Target, immunity protein 10 of a Pseudomonas polymorphic toxin system: MDSVKILIIKNGKRQSAELLCDSENLSITFVMADGYRNSYFGDDFYKCLGHVREDHRDVTFLCKGAKINVHPSTMSSQMSLGVKAYELTLGKQAFRSDLVSIFDYEENNLTNEPEVQEEFFMRWVESDISDE

Starting antibody Fv, with heavy (HC) and light (LC) chains each numbered sequentially: VH: QVQLQQSGPRLVRPSQTLSLTCAISGDSINAEGRLWSWIRQSPSRGLEWLGRTYYDEKWRNEYAVSVKSRITVNPDTSRNQFTLQLNSVTPEDTALYYCARASSTFNVFAFDYWGQGTLVTVSS VL: QSALTQPASVSGSPGQSITISCTGTSSDVRLIERLTWYQQHPDKAPKVLLYYVSVRPSGVSSRFSGSKSGNTASLTISGLQAEDQADYHCSSYDRSDGNVFGGGTKLTVL

The predicted pose of the binder on its target:
Amino acid sequence: MDSVKILIIKNGKRQSAELLCDSENLSITFVMADGYRNSYFGDDFYKCLGHVREDHRDVTFLCKGAKINVHPSTMSSQMSLGVKAYELTLGKQAFRSDLVSIFDYEENNLTNEPEVQEEFFMRWVESDISDE
Amino acid sequence: QVQLQQSGPRLVRPSQTLSLTCAISGDSINAEGRLWSWIRQSPSRGLEWLGRTYYDEKWRNEYAVSVKSRITVNPDTSRNQFTLQLNSVTPEDTALYYCARASSTFNVFAFDYWGQGTLVTVSS
Amino acid sequence: QSALTQPASVSGSPGQSITISCTGTSSDVRLIERLTWYQQHPDKAPKVLLYYVSVRPSGVSSRFSGSKSGNTASLTISGLQAEDQADYHCSSYDRSDGNVFGGGTKLTVL
């Protein structure tokens, strides 16, 4: 069980929150300063974080895992359990230099809806195919 | 244009080692995000993925459970090729063998380029 | 037992639409979410038709389309043509088993 701290905005206040990552059960326990605590399961940590955000739409999660254009590859989902993901640009290949931690700080282009991230990812997949 | 050219013997005796080579042109074996696999096809078992090699900070391998104790897939960066070695073969290993590339450019394990196929018969 | 199940054969007449199914054998839908379809003509290597269920690579006819529902992916061929007569394979990736293939479906164009 690894602990990671991220920044969030709740009720207009920037604060620290804790993510307890359980690699054996593939879960994230989301912990806030007010004592809130709940566990979210998924196929990897990227998806677990997606479930946290779906359940807390009133919170802004200031991390790369919440960014619209950040998505793991199948390989990075398996090798890093989704902690490493690619910051994608339409029409361009993704390289190791585009690899980020889903827990890295981010304040731009965030969403609490994993479906928005998945839609962007499919647009990227389609744009890369058309690169001839 | 990416091409995969296979070579190796077409007849192997039981208990021997099956060795095949896949030469790559139009791409680099250590290019980022490339997965280099061996797949075989037989009437009784259909398509069967055997294993792969790929470069991710170091060379890595992944093998199918059914053959894991007998298989080795080796890259050769200097010749831009990779090999299959399958030990202790039996007639059950008779199949059409393919090498194939999967590209992580599309973030999937889809085999977009295949070798021409090598029919290997295991018989005494 | 294969992790992906396909019908052994399907048939259709020119101009019709036909559908080939691929069903996961477990309740885990992850195999279907990233499913790839291959077309294989006799004496040829398989060719990618669709990946990620529904994405067509460049050069693949729009007559080929894909969808999923629950633990089943479907390949639909509209405006069936004689050259569509081939074997069709579904394939996916599993963390435990690696790449897996369905048993294949022979399409006959009558």

All structures and binding effects described here are computed predictions, not measurements.

## Mutant 1

What does LC Ser58→Leu do in CDR-L2, where the serine makes no lasting target contact?

Prediction: The mutant is a poorer predicted binder, with no reliable pose to explain why. The starting antibody remains the template, the best design so far on which each mutant is built.

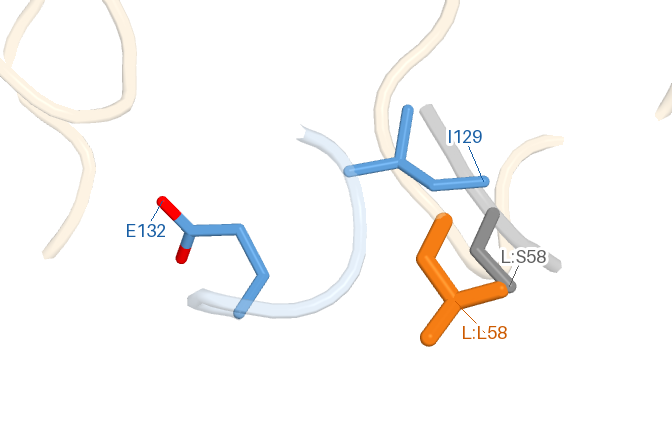
LC Ser58→Leu near target Ile129 and Glu132, with the old side chain gray, the new one orange and target residues blue. These views use one predicted model apiece and draw its polar contacts as dashes; the text goes by what most predictions agree on, which may be fewer bonds.

## Mutant 2

HC Phe109 packs against target Thr74 and Met75, LC framework Tyr51 meets target Val125, and LC Ser58 has no steady partner. What follows from HC Phe109→Met with LC Tyr51→Pro and Ser58→Arg?

Prediction: The combination is predicted to be harmless, but brings no gain, so the template stays. Its pose is uncertain, making this weak evidence that either ring is dispensable.

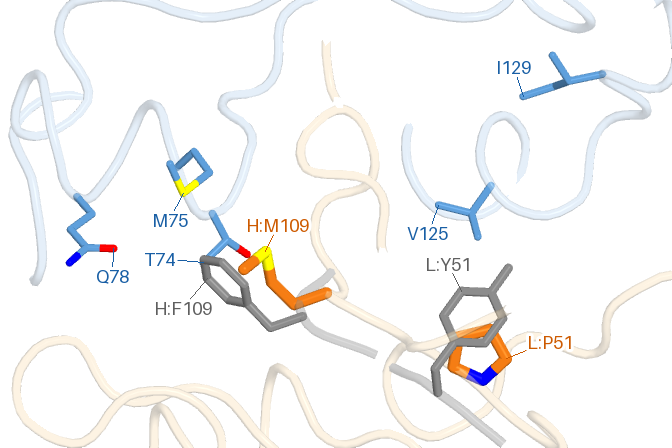
HC Phe109→Met and LC Tyr51→Pro with target Thr74, Met75 and Val125.

## Mutant 3

LC Tyr52 lies against target Phe121 and Met122, while LC Asp94 makes no regular contact. How do LC Tyr52→Lys and Asp94→Lys fare?

Prediction: The pair is predicted to be harmful and is dropped. No dependable pose emerges. Lysine may suit that nonpolar helix surface poorly, though neither replacement is tested alone.

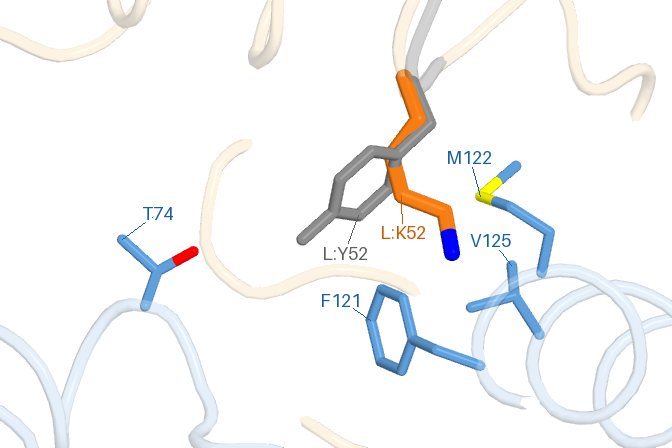
LC Tyr52→Lys laid onto the template's pose, beside target Phe121 and Met122.

## Mutant 4

In CDR-H3, HC Val108 only grazes target Thr74. What happens with HC Val108→Pro?

Prediction: This far better predicted binder becomes the template. The pose shifts, and the proline rests on target Thr74 and Met75. HC Thr105 gains packing and a backbone-to-backbone hydrogen bond with target Met75, and HC Phe106 reaches target Ser73. HC Arg60, HC Phe109 and LC Tyr52 lose target Met79, Met75 and Met122, respectively. Proline restricts the backbone, so it probably holds the loop in a shape that matches the target.

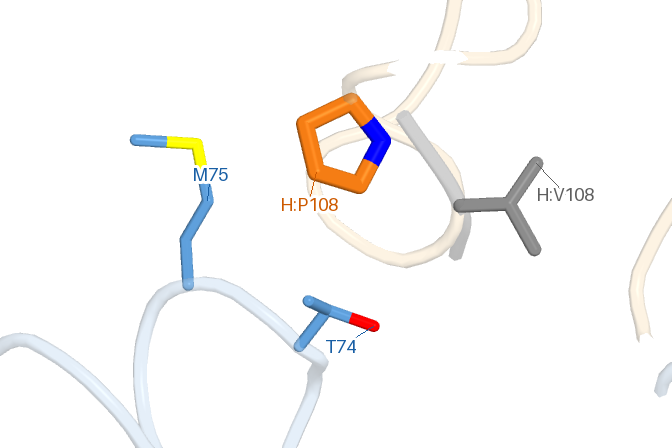
HC Val108→Pro with target Thr74 and Met75, the old binder laid onto the new pose.

## Mutant 5

Does LC Ile32→Ala matter, given that this CDR-L1 isoleucine has no steady target contact?

Prediction: The replacement is predicted to be neutral and is not kept. Alanine also stays clear of the target, and a hydrogen bond from LC Tyr93 to target Gln78 appears without evident benefit.

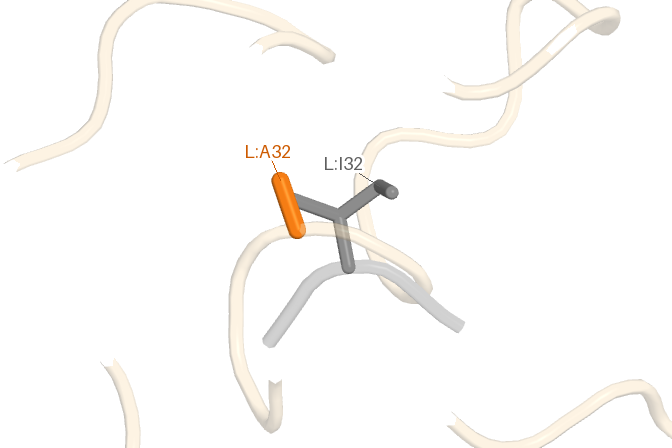
LC Ile32→Ala, with no target residue close enough to draw.

## Mutant 6

HC Leu35 touches target Met75. HC Phe106 sits among target Ser73, Tyr86, Ala94, Phe121 and Trp124, its backbone hydrogen-bonded to Thr74. What do HC Leu35→Lys and Phe106→Ser do?

Prediction: They give a far poorer predicted binder that cannot be placed reliably, and the template stands. Serine would leave an aromatic pocket unfilled, and lysine would put charge beside methionine. Either could be responsible.

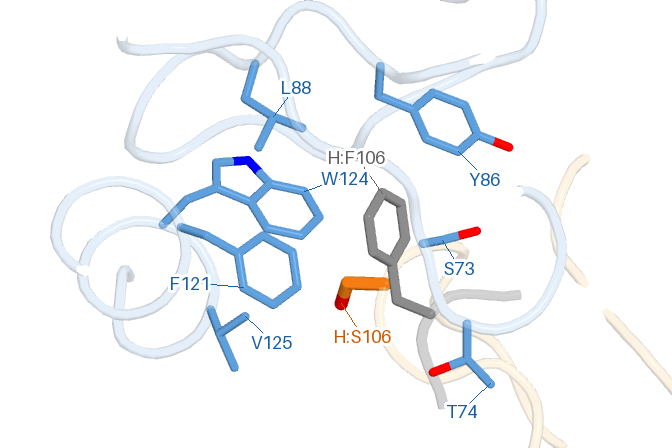
HC Phe106→Ser among target Ser73, Tyr86, Phe121 and Trp124.

## Mutant 7

HC Arg34 in CDR-H1 just brushes target Gln93. What is the effect of HC Arg34→Tyr?

Prediction: It is predicted to be very harmful and is discarded. Tyrosine brushes the same residue, and LC Tyr52 regains target Met122, but HC Thr105 loses its packing and backbone bond with target Met75. The ring may disturb CDR-H3 indirectly.

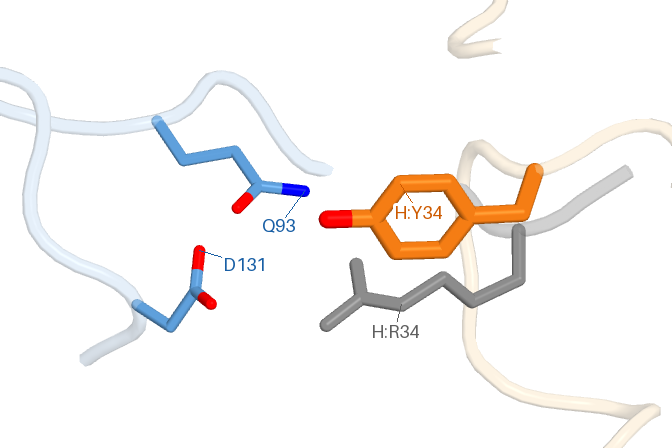
HC Arg34→Tyr near target Gln93 and Asp131.

## Mutant 8

HC Thr105 holds target Met75 through packing and a backbone hydrogen bond. Does HC Thr105→His change anything?

Prediction: Histidine is predicted to be harmless, though it is not adopted. The same contacts persist, suggesting that the backbone matters more here than the side chain.

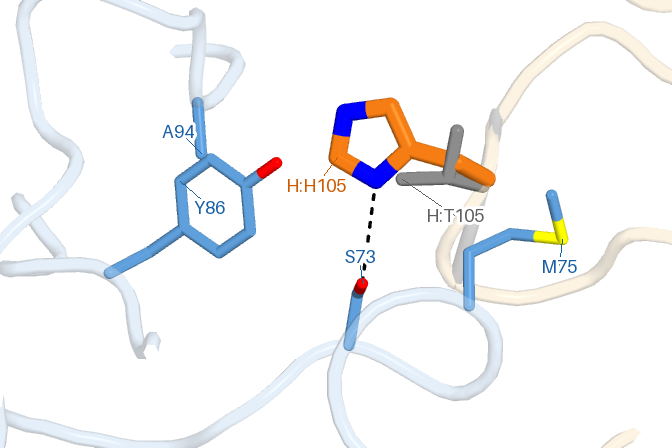
HC Thr105→His with target Ser73, Met75 and Tyr86.

## Mutant 9

HC Thr105 engages target Met75, LC Arg34 skims target Thr74, Ser77 and Gln78, and LC Val55 meets target Val125 and Glu126. What about HC Thr105→Met with LC Arg34→Ser and Val55→Trp?

Prediction: A poorer predicted binder results, leaving the template unchanged. Methionine keeps the old contacts and adds a backbone bond to target Thr74, tryptophan keeps valine's partners, and serine loses touch. These small differences do not clearly explain the decline.

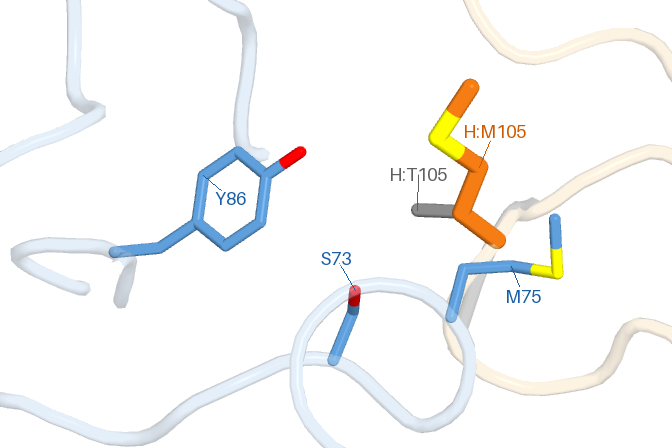
HC Thr105→Met with target Ser73, Met75 and Tyr86.

## Mutant 10

LC Tyr52 in CDR-L2 leans on target Phe121. What does removing its hydroxyl through LC Tyr52→Phe do?

Prediction: The mutant is an equally good predicted binder, and the template keeps tyrosine. Phenylalanine contacts target Phe121 and Val125, so the ring alone appears sufficient.

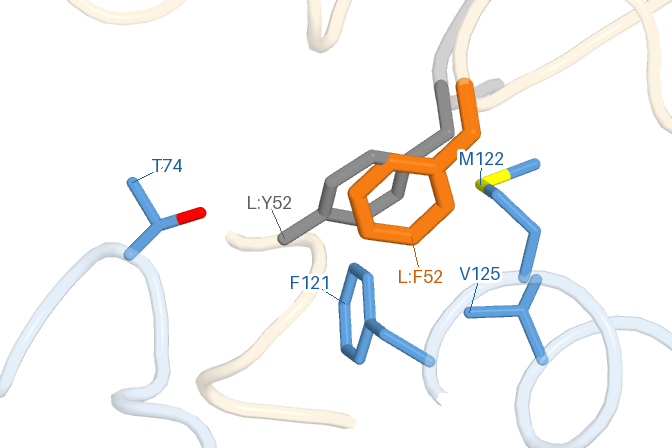
LC Tyr52→Phe beside target Phe121, Met122 and Val125.

## Mutant 11

HC Tyr54 in CDR-H2 touches target Met75, while LC Ser54 in CDR-L2 has no stable partner. How do HC Tyr54→Phe and LC Ser54→Arg fare?

Prediction: Together they are predicted to be helpful, and both enter the template. Phenylalanine stays on target Met75, and arginine forms a salt bridge with target Glu126. HC Arg60 and LC Tyr52 recover target Met79 and Met122, respectively. The charge pair and a less polar ring beside methionine may both contribute.

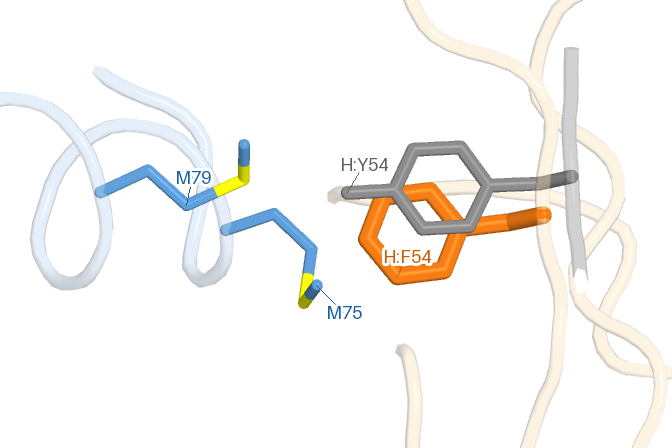
HC Tyr54→Phe with target Met75 and Met79.

## Mutant 12

HC Phe106 fills its pocket, which now includes target Pro72 and Leu88. LC Tyr52 meets target Phe121 and Met122, and LC Tyr93 in CDR-L3 covers target Thr74 and Gln78. What follows from HC Phe106→Tyr with LC Tyr52→Phe and Tyr93→Met?

Prediction: The set is predicted to be harmful and is left behind. HC Tyr106 hydrogen-bonds to the backbone of target His71 but loses Ala94. LC Met93 keeps tyrosine's partners, LC Phe52 gains target Val125 as LC Tyr51 loses it, and LC Arg95 leaves target Gln78. Since LC Tyr52→Phe alone is neutral in mutant 10, the cost probably lies in burying a hydroxyl at HC 106 or losing the ring at LC 93.

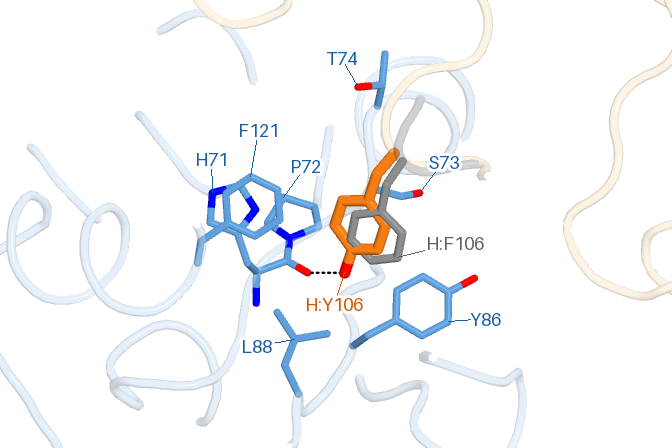
HC Phe106→Tyr among target His71, Pro72, Tyr86 and Phe121.

## Mutant 13

HC Phe54 rests on target Met75, and LC Tyr93 on target Thr74 and Gln78. What do HC Phe54→Ile and LC Tyr93→Gln do?

Prediction: The mutant is a poorer predicted binder and is not retained. Isoleucine loses contact, and glutamine hardly reaches tyrosine's partners. LC Arg34 gains a hydrogen bond to target Thr74, but LC Arg95 loses target Gln78, and LC Glu33 approaches the like-charged target Asp43. The smaller side chains probably cannot cover what the rings do.

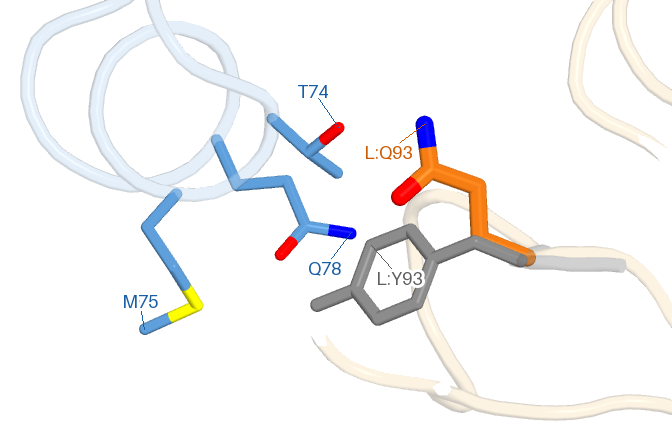
LC Tyr93→Gln with target Thr74, Met75 and Gln78.

## Mutant 14

HC Asp56 forms a salt bridge with target Arg96, HC Phe106 occupies the aromatic pocket, and LC Tyr93 lies on target Thr74 and Gln78. What happens with HC Asp56→Asn, HC Phe106→Asn and LC Tyr93→Trp?

Prediction: These replacements are predicted to be very harmful, and the template stands. With no trustworthy pose the cause is uncertain, but as in mutant 6, a steep decline accompanies a small polar residue at HC 106. The lost charge or bulkier ring could also matter.

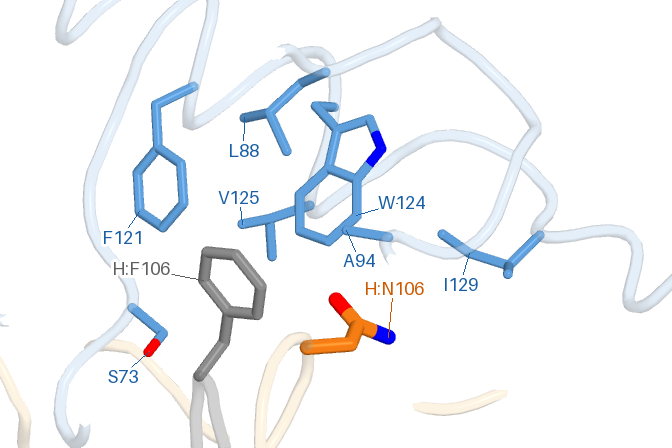
HC Phe106→Asn laid onto the template's pose, among target Leu88, Phe121 and Trp124.

## Mutant 15

HC Arg34 now has no steady target contact, while HC Pro108 sits on target Thr74 and Met75. How do HC Arg34→Lys and Pro108→Leu fare?

Prediction: They make a poorer predicted binder, and neither is kept. Lysine stays clear and leucine touches the same residues as proline, so contacts offer no explanation. Lost loop rigidity would fit mutant 4, although mutant 7 shows that HC 34 is sensitive too.

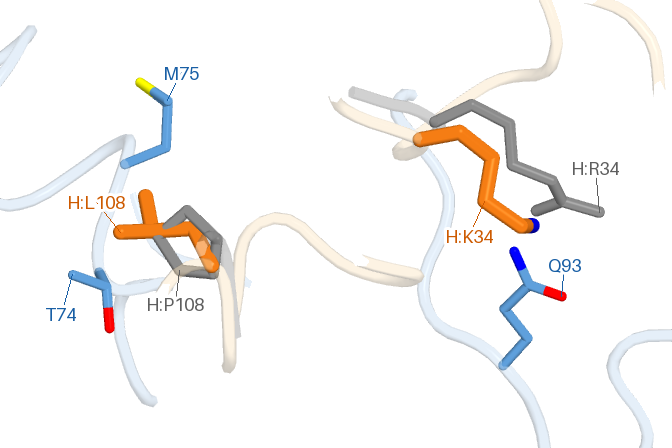
HC Pro108→Leu and Arg34→Lys with target Thr74, Met75 and Gln93.

## Mutant 16

HC Glu32 packs against target Phe95 and Arg96 and hydrogen-bonds to the latter's backbone. HC Ser103 has no regular partner, and HC Thr105 now pairs backbones with target Thr74 and Met75. What do HC Glu32→Asp, Ser103→Lys and Thr105→Pro do?

Prediction: The result is a better predicted binder and becomes the template. Aspartate keeps glutamate's contacts and adds a salt bridge to target Arg96. Proline preserves the backbone bonds and adds packing on target Ser73, while lysine only grazes target Gln93 and Asp131. HC Glu57 gains a salt bridge to target Lys84, and HC Arg60 loses target Met79. Better charge pairing and a stiffer CDR-H3 are plausible reasons, but no replacement is isolated.

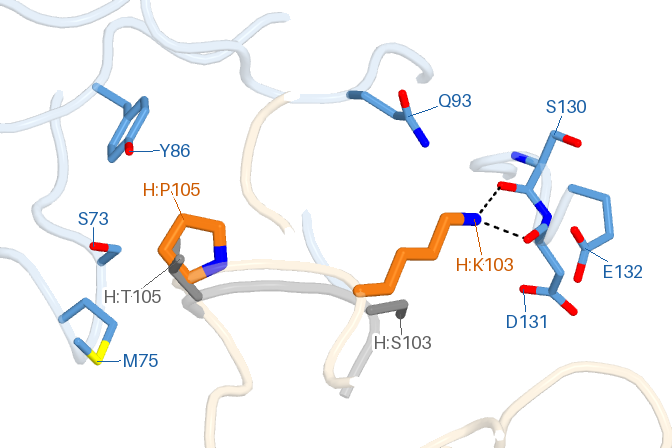
HC Thr105→Pro and Ser103→Lys with target Ser73, Met75, Gln93 and Asp131.

## What the predictions favor

The best design is mutant 16, a far better predicted binder than the start. It carries HC Glu32→Asp, Tyr54→Phe, Ser103→Lys, Thr105→Pro and Val108→Pro, plus LC Ser54→Arg.

Its sequence: VH: QVQLQQSGPRLVRPSQTLSLTCAISGDSINADGRLWSWIRQSPSRGLEWLGRTFYDEKWRNEYAVSVKSRITVNPDTSRNQFTLQLNSVTPEDTALYYCARAKSPFNPFAFDYWGQGTLVTVSS VL: QSALTQPASVSGSPGQSITISCTGTSSDVRLIERLTWYQQHPDKAPKVLLYYVRVRPSGVSSRFSGSKSGNTASLTISGLQAEDQADYHCSSYDRSDGNVFGGGTKLTVL

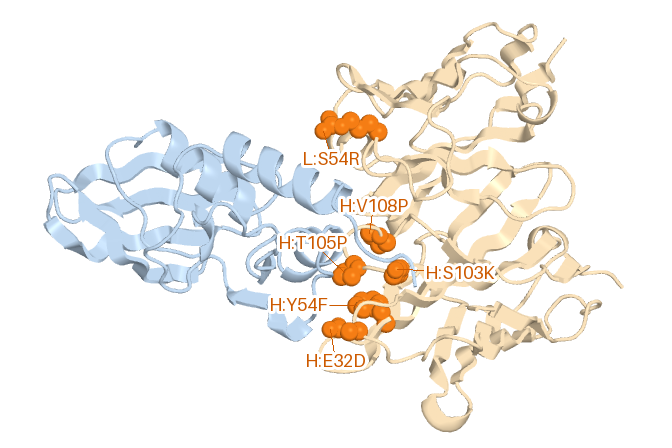
The final complex, with the target pale blue, the binder pale orange and side chains that differ from the start as orange spheres.

The predictions favor a CDR-H3 whose backbone pairs with target Thr74 and Met75. Proline at HC 108 is the only gain traced to a single replacement, while HC 105 accepts varied side chains, proline included. Phenylalanine is favored at HC 106, in the pocket lined by target Tyr86, Phe121 and Trp124.

Around this core, the models favor nonpolar HC Leu35 and Phe54 against target Met75, a ring at LC 52 against target Phe121, and LC Tyr93 over target Thr74 and Gln78. Complementary charges complete the interface: HC Asp32 with target Arg96, HC Glu57 with target Lys84, and LC Arg54 with target Glu126.

The predictions argue against tyrosine at HC 34, despite its slight contact. On the less certain evidence of combined replacements, they also disfavor small polar residues at HC 106, lysine at HC 35 or LC 52, and giving up HC Pro108 or the rings at HC 54 and LC 93.